The starting design was a nanobody set against a largely helical surface of ribosome maturation factor RimP from Erysipelothrix. Every structure and every effect on binding described here was computed, and none was measured.

The target sequence: MEKYLEKIKPTAEALGLDIIDAELISNELLELSIARKDFKPVDLEICAKAGEAFGEALDYEIGLDVGSAGAERVILEEDYDNVVDQYVLIKFKNPIQGADYVEGTVISVDENEVVVSYRQKTALKKIAIERLNIKMLRLAVKV

The starting nanobody: EVQLVESGGGVVQPGGSLRLSCVASRINFKMKLVAWYRQTPGNQRDWLATILRSGDTFYADSVKGRFTVSRDNAKNTVYLQMNSLRPEDTALYYCRDVVNGYWGQGTLVTVSS

In silico complex, binder last:
């Protein structure tokens, strides 16, 4: 496992990608989960191109299966600034106006709070959540 | 010993264009996937664009739409076409064969009136 990651990590960096997870199956297949460093979505075209690049980096010595790290990736506090304009779900430590969470689009992030725009029936509303009150922030799929 | 050699840097006015080239120092060395980076004094190298042997490309958002990477595998040469240049594009530009780990020495691009 480690020898393959040492070869493909520079390649991932040169594609603007992070390798989020890797698994070697039966010493025959390397399964990789990737994400963009800018936190924009990874589609099938990006996965296919990344697989081609990683295959080239390994001289195709092993099978590759490259997929997205997932549409519902949990975002660490150090990366909150990187998800402005992304659709997220935020769970609160302490309820805000009777709610334990919000699902919506991140409008802004500063040192103290994250502001989210969400839809309540037909109205667009905004809510500011103190960073200290965030229990968990993850990407979400807008339905 | 293989080194990459960049060329085509120079001084250009804002809004201008330059085309950089990247070649290997040895005729029998075939570059694999090649990436372009730039560096300003006191800062780390910033990734700009990458091209695979197949011709597939990746771009950093900061240069997407303004820069185009291309290659001619018969000439073993990679190009970076830079359009709509801005003063903040002033930097030392490097190419890298990412798989083999070889860097060039850099070519200086200065965008100023």
């Amino acid at each position: 496992m480690e020898k393959y990651l040492e070869k493909i990590k520079p390649t991932a960096e040169a594609l603007g990608l992070d390798i989020i997870d890797a698994e070697l199956i039966s010493n025959e297949l390397l399964e990789l989960s990737i994400a963009r460093k800018d936190f924009k979505p990874v589609d099938l075209e990006i996965c296919a191109k990344a697989g081609e690049a990683f295959g080239e980096a390994l001289d195709y010595e092993i099978g590759l299966d490259v997929g997205s790290a997932g549409a519902e990736r949990v975002i660490l506090e150090e990366d909150y600034d990187n998800v402005v304009d992304q659709y997220v779900l935020i769970k609160f430590k302490n309820p805000i106006q009777g709610a334990d969470y919000v699902e919506g689009t991140v409008i802004s992030v500063d040192e103290n709070e994250v502001v989210v725009s969400y839809r309540q029936k037909t109205a667009l509303k905004k809510i500011a959540i103190e960073r200290l009150n965030i229990k968990m922030l993850r990407l979400a799929v807008k339905v | 010993e293989v080194q990459l050699v960049e060329s085509g840097g120079g001084v250009v006015q804002p809004g201008g264009s330059l085309r950089l080239s990247c070649v290997a120092s040895r005729i029998n060395f075939k570059m694999k996937l090649v990436a372009w980076y730039r560096q300003t004094p006191g800062n780390q190298r910033d990734w700009l664009a990458t091209i695979l042997r197949s011709g597939d490309t990746f771009y950093a958002d900061s240069v997407k739409g303004r820069f185009t990477v291309s290659r001619d595998n018969a000439k073993n040469t990679v190009y970076l076409q830079m359009n709509s240049l801005r003063p903040e594009d002033t930097a030392l530009y490097y190419c890298r064969d990412v798989v083999n780990g070889y860097w060039g020495q850099g070519t200086l691009v200065t965008v100023s009136s």

Residues are numbered sequentially along each chain, without an antibody numbering scheme. The binder's framework Trp47 and CDR2 Thr50 hydrogen-bonded to the backbone of target Ala14 and lay against Leu15, while CDR3 Val98 covered target Pro10 and Ala14. Much of CDR2 faced a helix bearing the target's Lys49, Glu52, Ala53 and Glu56. Salt bridges joined binder Lys32 to target Asp59, and binder Asp61 to target Lys40. Each variant was compared with its parent, the best design up to that point.

The first variant had isoleucine in place of Val99, a CDR3 residue resting on target Ala57. The change was predicted to strengthen binding, and the variant became the parent. Ile99 reached target Glu56 as well as Ala57, while binder Lys32 traded its salt bridge for contact with Glu56. The added methylene probably covered more of the helix while preserving valine's branched shape.

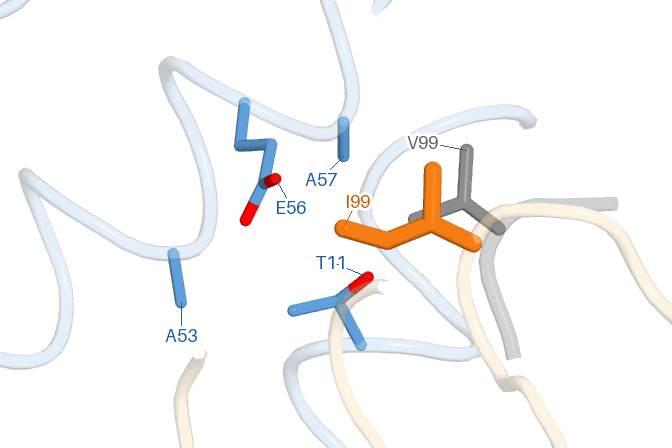
Isoleucine in place of Val99 near target Glu56 and Ala57, with the old side chain gray, the new one orange and target residues blue. In every panel, a dashed line is a polar contact in that particular model; the text goes by what most predictions agree on, which may be fewer bonds.

Next came isoleucine in place of Val98, which touched target Pro10 and Ala14, and methionine in place of Ile99, which touched Glu56 and Ala57. Together they were predicted to be very damaging. The complex could not be modelled reliably, leaving it unclear whether extra bulk at 98 or lost branching at 99 mattered more.

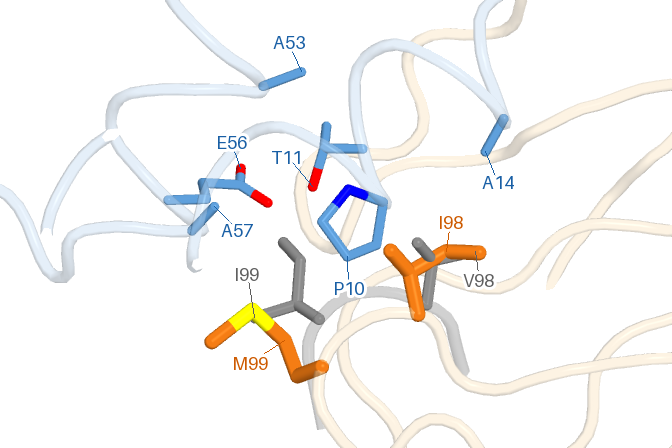
Isoleucine at 98 and methionine at 99, with target Pro10, Ala14, Glu56 and Ala57.

Proline in place of Leu52, a CDR2 residue grazing target Leu15, Lys49, Glu52 and Ala53, was combined with phenylalanine in place of Ile99, over Glu56 and Ala57. Binding was predicted to weaken greatly, and no dependable arrangement emerged. Proline may have distorted CDR2, or the aromatic ring may have crowded the helix.

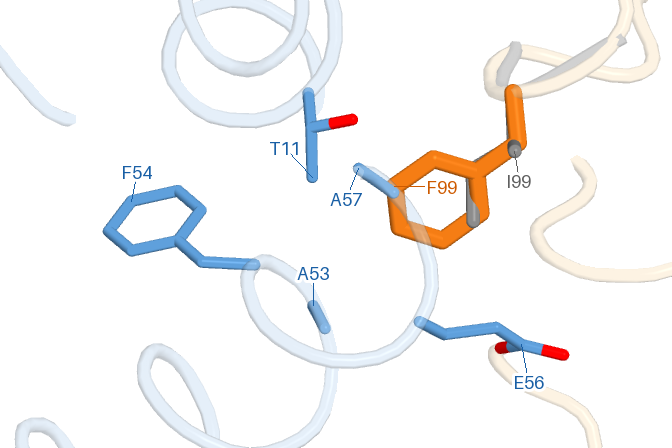
Phenylalanine at 99, overlaid on the parent's pose near target Ala53, Glu56 and Ala57.

Another variant put arginine in place of both Lys32 and Leu33, CDR1 residues lying against target Glu56 and Ala53 respectively, and proline in place of Ile99, beside Glu56 and Ala57. The set was predicted to be severely deleterious. Its placement was uncertain, but a charge against alanine and a constrained CDR3 backbone were both plausible liabilities.

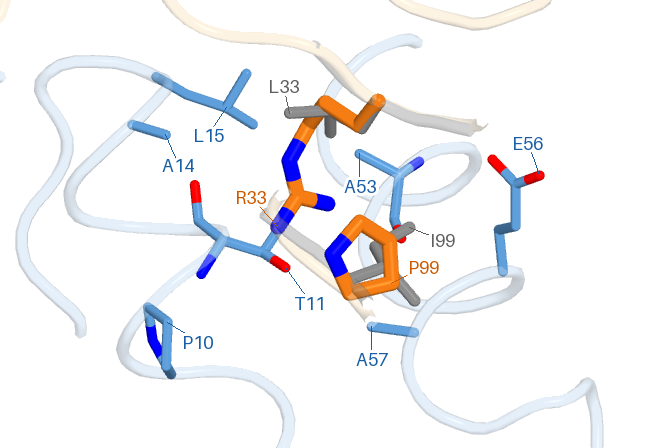
Arginine at 33 and proline at 99, superimposed on the parent's pose with target Ala53, Glu56 and Ala57.

Arginine in place of Asp56 reversed the charge of a CDR2 residue that touched target Lys49 and sat close to the like-charged Glu52. This was predicted to be harmful, and the binder's position became uncertain. Arginine might have paired with Glu52, but it also brought a long, positive side chain toward Lys49, which may have outweighed any gain.

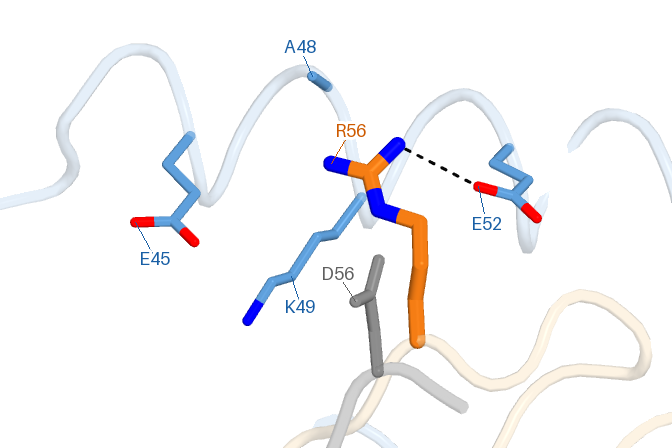
Arginine in place of Asp56, with target Glu45, Lys49 and Glu52.

Glutamine in place of Asp56, again beside target Lys49 and Glu52, was tried with methionine in place of Ile99, which met Glu56 and Ala57. The pair was predicted to weaken binding sharply and yielded no trustworthy complex. Methionine at 99 had now appeared in two poor variants, which cast suspicion on it, though it was never tested alone.

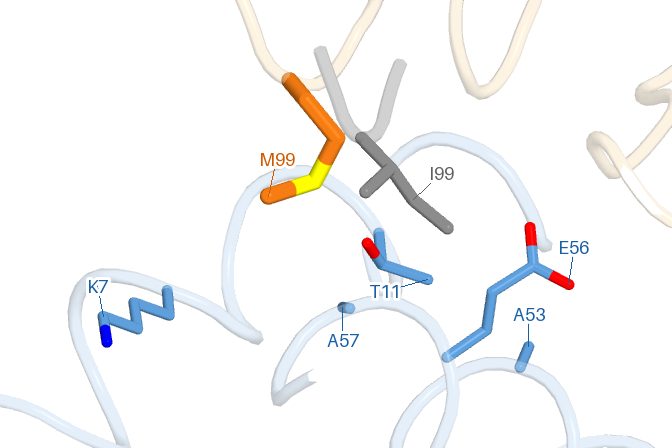
Methionine at 99, shown with target Thr11, Glu56 and Ala57.

The next variant carried glutamate in place of Lys32, which touched target Glu56; glutamine in place of Arg53, which formed a salt bridge with Glu56; and isoleucine in place of Phe58, which lay on Leu15 and Lys49. It was predicted to be highly damaging. No clear binding mode was found, though removing positive charge and adding negative charge beside Glu56 could have caused repulsion.

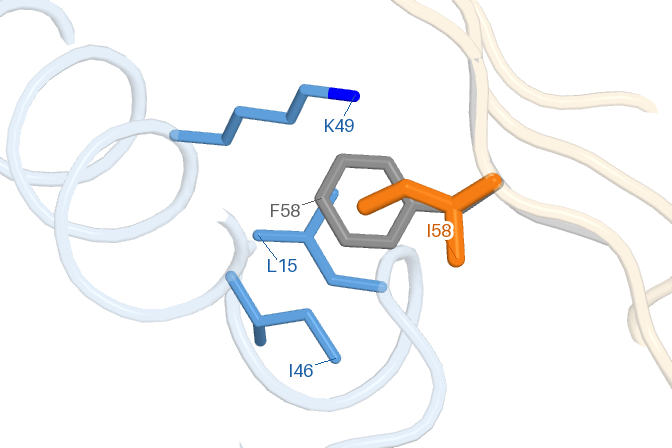
Isoleucine at 58, laid onto the parent's pose beside target Leu15, Ile46 and Lys49.

The same CDR2 positions were then given serine in place of Arg53, the partner of target Glu56, and leucine in place of Phe58, the ring against Leu15 and Lys49. This was predicted to be beneficial, and both changes were carried forward. Ser53 hydrogen-bonded to Glu56, and Leu58 retained only the Lys49 contact. Elsewhere, binder Leu52 settled against Lys49, and framework Tyr37 met target Glu13 with a hydrogen bond. The smaller side chains may have let the binder seat more closely; the salt bridge, at least, appeared dispensable.

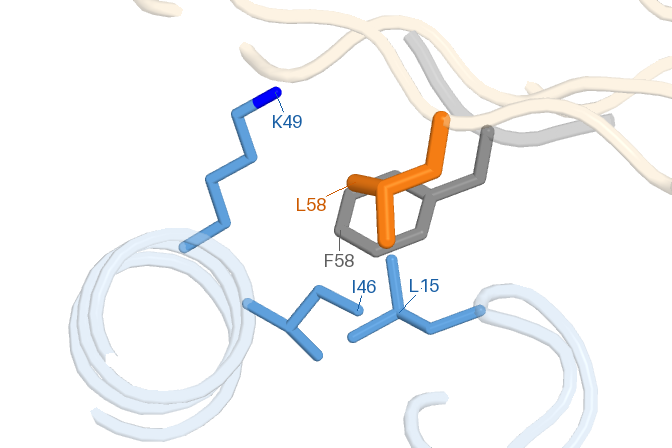
Leucine in place of Phe58, with target Leu15, Ile46 and Lys49.

Alanine in place of Val98, over target Pro10 and Ala14, and valine in place of Ile99, over Glu56 and Ala57, shortened neighbouring CDR3 side chains. A large weakening of binding was predicted, with no reliable structure. Probably too little nonpolar surface remained to cover the target's small residues.

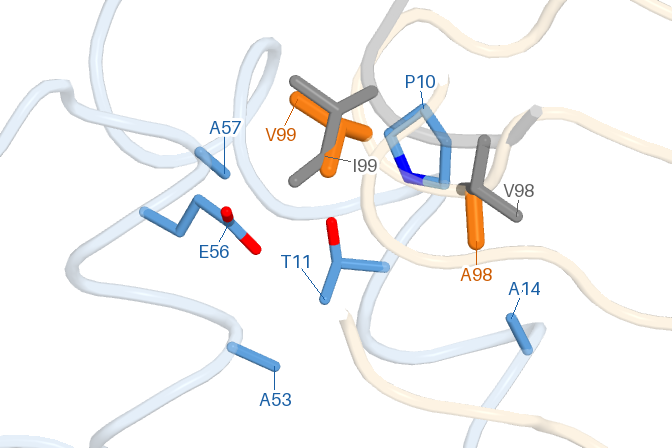
Alanine at 98 and valine at 99, with target Pro10, Ala14, Glu56 and Ala57.

Phenylalanine in place of Ala35, a CDR1 residue just brushing target Ala14, accompanied histidine in place of CDR3 Arg96, which in this parent formed a salt bridge with Glu13. The combination was predicted to be very harmful, and the binder could not be placed with confidence. The ring may have lacked room, and the shorter, mostly uncharged histidine would be a poor substitute in an ion pair.

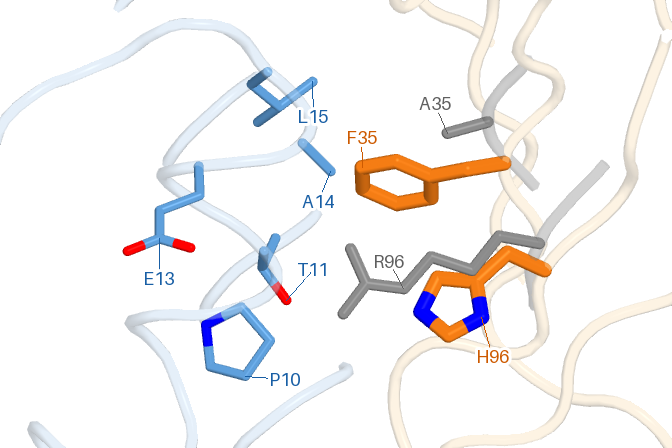
Phenylalanine at 35 and histidine at 96, near target Glu13, Ala14 and Leu15.

Threonine in place of Ser54 added a methyl group to a CDR2 residue hydrogen-bonded to target Glu52. This single change was predicted to be deleterious. Thr54 kept the hydrogen bond, so the contacts did not explain the loss.

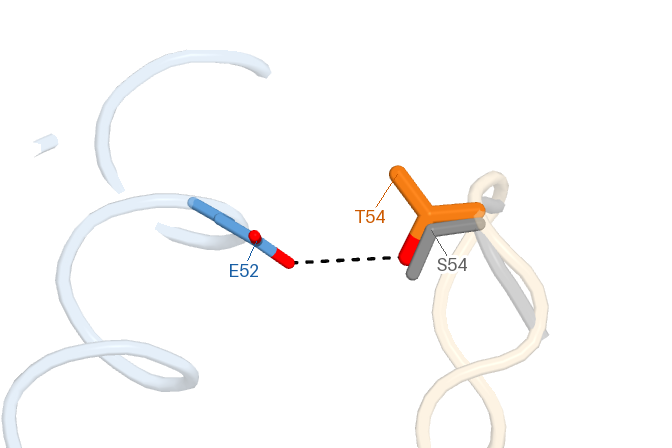
Threonine in place of Ser54, beside target Glu52.

A further variant had isoleucine in place of Leu33, which touched target Ala53; asparagine in place of Asp56, between Lys49 and Glu52; and valine in place of Leu58, against Lys49. It was predicted to be advantageous and became the new parent. Ile33 reached both Ala53 and Glu56, Asn56 hydrogen-bonded to Glu52, and Val58 touched Leu15 as well as Lys49. A short, neutral amide plausibly turned repulsion from Glu52 into attraction, although the gain could not be assigned to any one change.

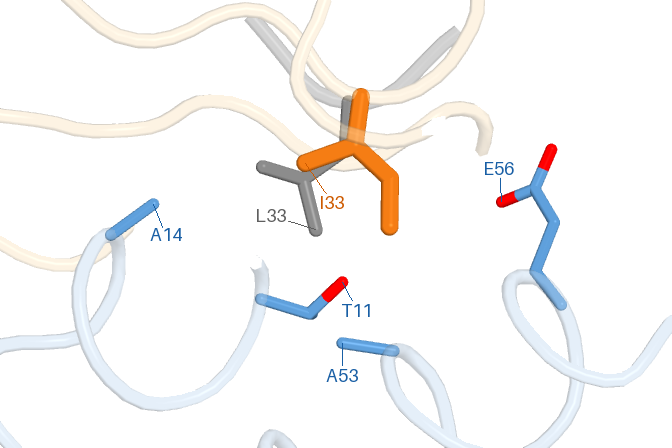
Isoleucine in place of Leu33, with target Ala14, Ala53 and Glu56.

Glutamate in place of Lys32, now only skimming target Glu56, was joined by tyrosine in place of Ala35, near Ala14, and glycine in place of Ser53, the hydrogen-bond partner of Glu56. These were predicted to weaken binding severely, and the modelled complex was unreliable. Charge repulsion, crowding and the missing hydroxyl could each have contributed.

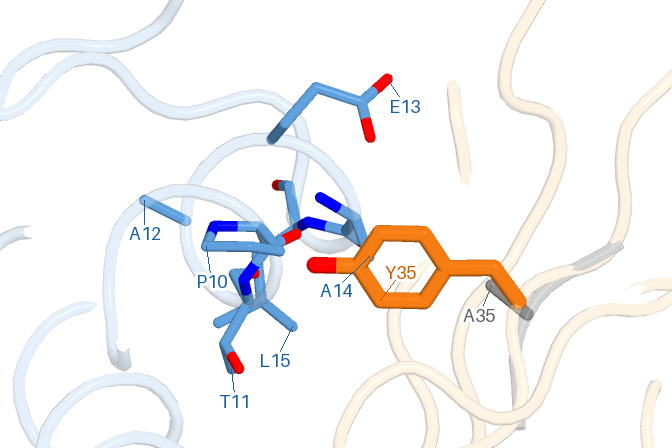
Tyrosine at 35, overlaid on the parent's pose near target Glu13, Ala14 and Leu15.

Then came isoleucine in place of Val58, on target Leu15 and Lys49; isoleucine in place of Arg96, paired with Glu13; and lysine in place of Ile99, on Glu56 and Ala57. The variant was predicted to be strongly deleterious. Ile58 kept the same neighbours, but Ile96 made no lasting contact, and binder Tyr37 also lost Glu13. Lys99 formed a salt bridge with target Asp59, which apparently did not repay the loss of both Glu13 and the nonpolar cover over Ala57.

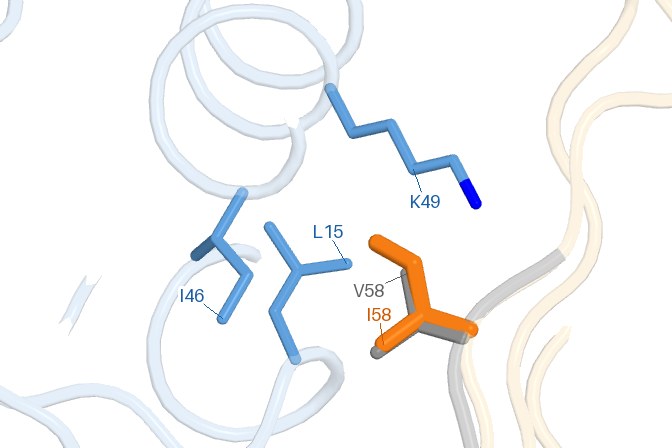
Isoleucine in place of Val58, with target Leu15, Ile46 and Lys49.

Aspartate in place of Ser53 and arginine in place of Ser54 replaced the hydroxyls bonded to target Glu56 and Glu52, respectively. Binding was predicted to weaken markedly. Asp53 held Glu56 only through a backbone hydrogen bond, Arg54 made glancing contact with target Glu52, Glu56 and Tyr60, and binder Ile99 lost Glu56. Aspartate was probably unwelcome on this acidic surface, and arginine found no salt bridge to compensate.

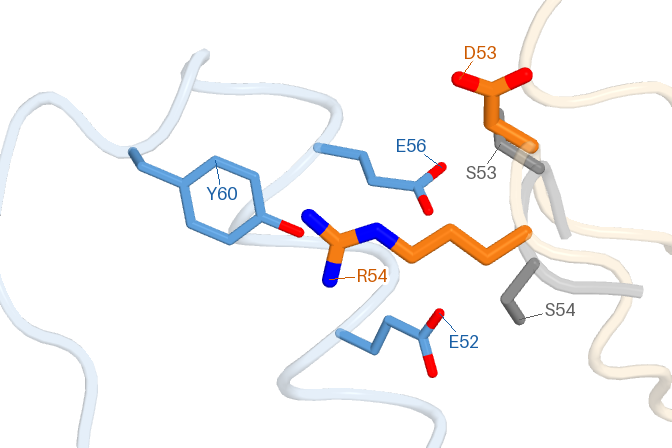
Aspartate at 53 and arginine at 54, with target Glu52, Glu56 and Tyr60.

Leucine in place of Ile33, against target Ala53 and Glu56, was combined with valine in place of Thr57, whose backbone hydrogen-bonded to Lys49, and isoleucine in place of Val98, over Pro10, Thr11 and Ala14. Though conservative, the changes were predicted to be very damaging. Each new residue kept its predecessor's contacts, yet binder Tyr37 and Arg96 both lost target Glu13. The larger residue at 98 may have nudged the binder off that helix, but it was not isolated.

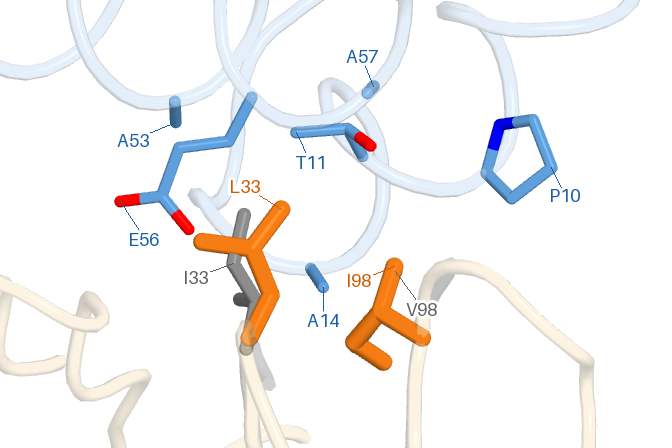
Leucine at 33 and isoleucine at 98, with target Pro10, Ala14, Ala53 and Glu56.

Leucine in place of Ala35, close to target Ala14, was tried with glycine in place of Leu52, which covered Lys49, Glu52 and Ala53, and valine in place of Ile99, on Glu56 and Ala57. This was predicted to be extremely harmful, and no credible pose resulted. The changes may have crowded one helix while stripping contact from the other.

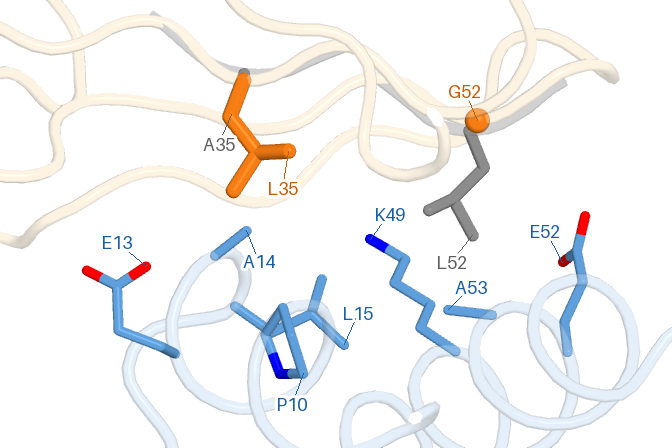
Leucine at 35 and glycine at 52, superimposed on the parent's pose with target Ala14, Lys49, Glu52 and Ala53.

The best design overall differed from the start at Ile33, Ser53, Asn56, Val58 and Ile99. It was predicted to bind far more strongly, and its interface was modelled with confidence.

Its sequence: EVQLVESGGGVVQPGGSLRLSCVASRINFKMKIVAWYRQTPGNQRDWLATILSSGNTVYADSVKGRFTVSRDNAKNTVYLQMNSLRPEDTALYYCRDVINGYWGQGTLVTVSS

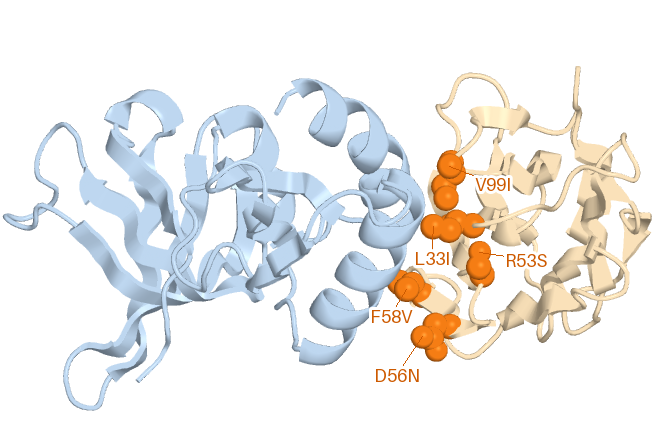
The final complex, with the target pale blue, the binder pale orange and side chains that differ from the start as orange spheres.

The predictions favored a binder that covered the target's small nonpolar residues with medium-sized aliphatic side chains: Val98 over Pro10, Thr11 and Ala14, Ile33 and Leu52 over Ala53, Ile99 over Ala57, and Val58 against Leu15 and Lys49. Along the acidic helix they favored short, neutral hydrogen-bond donors, with Ser54 and Asn56 facing target Glu52 and Ser53 facing Glu56. Target Glu13 was best met by Arg96 and Tyr37 together. Binder Trp47 and Thr50, on the backbone of Ala14, and Asp61, paired with target Arg36 and Lys40, completed the interface but were never varied.

The predictions disfavored arginine at binder position 56 and threonine at 54, each tested alone. From combined changes, and so less certainly, they argued against bulk at 35, acidic residues at 32 or 53, replacing Leu52 or Arg96, resizing Val98, and exchanging Ile99 for flexible, aromatic or charged side chains.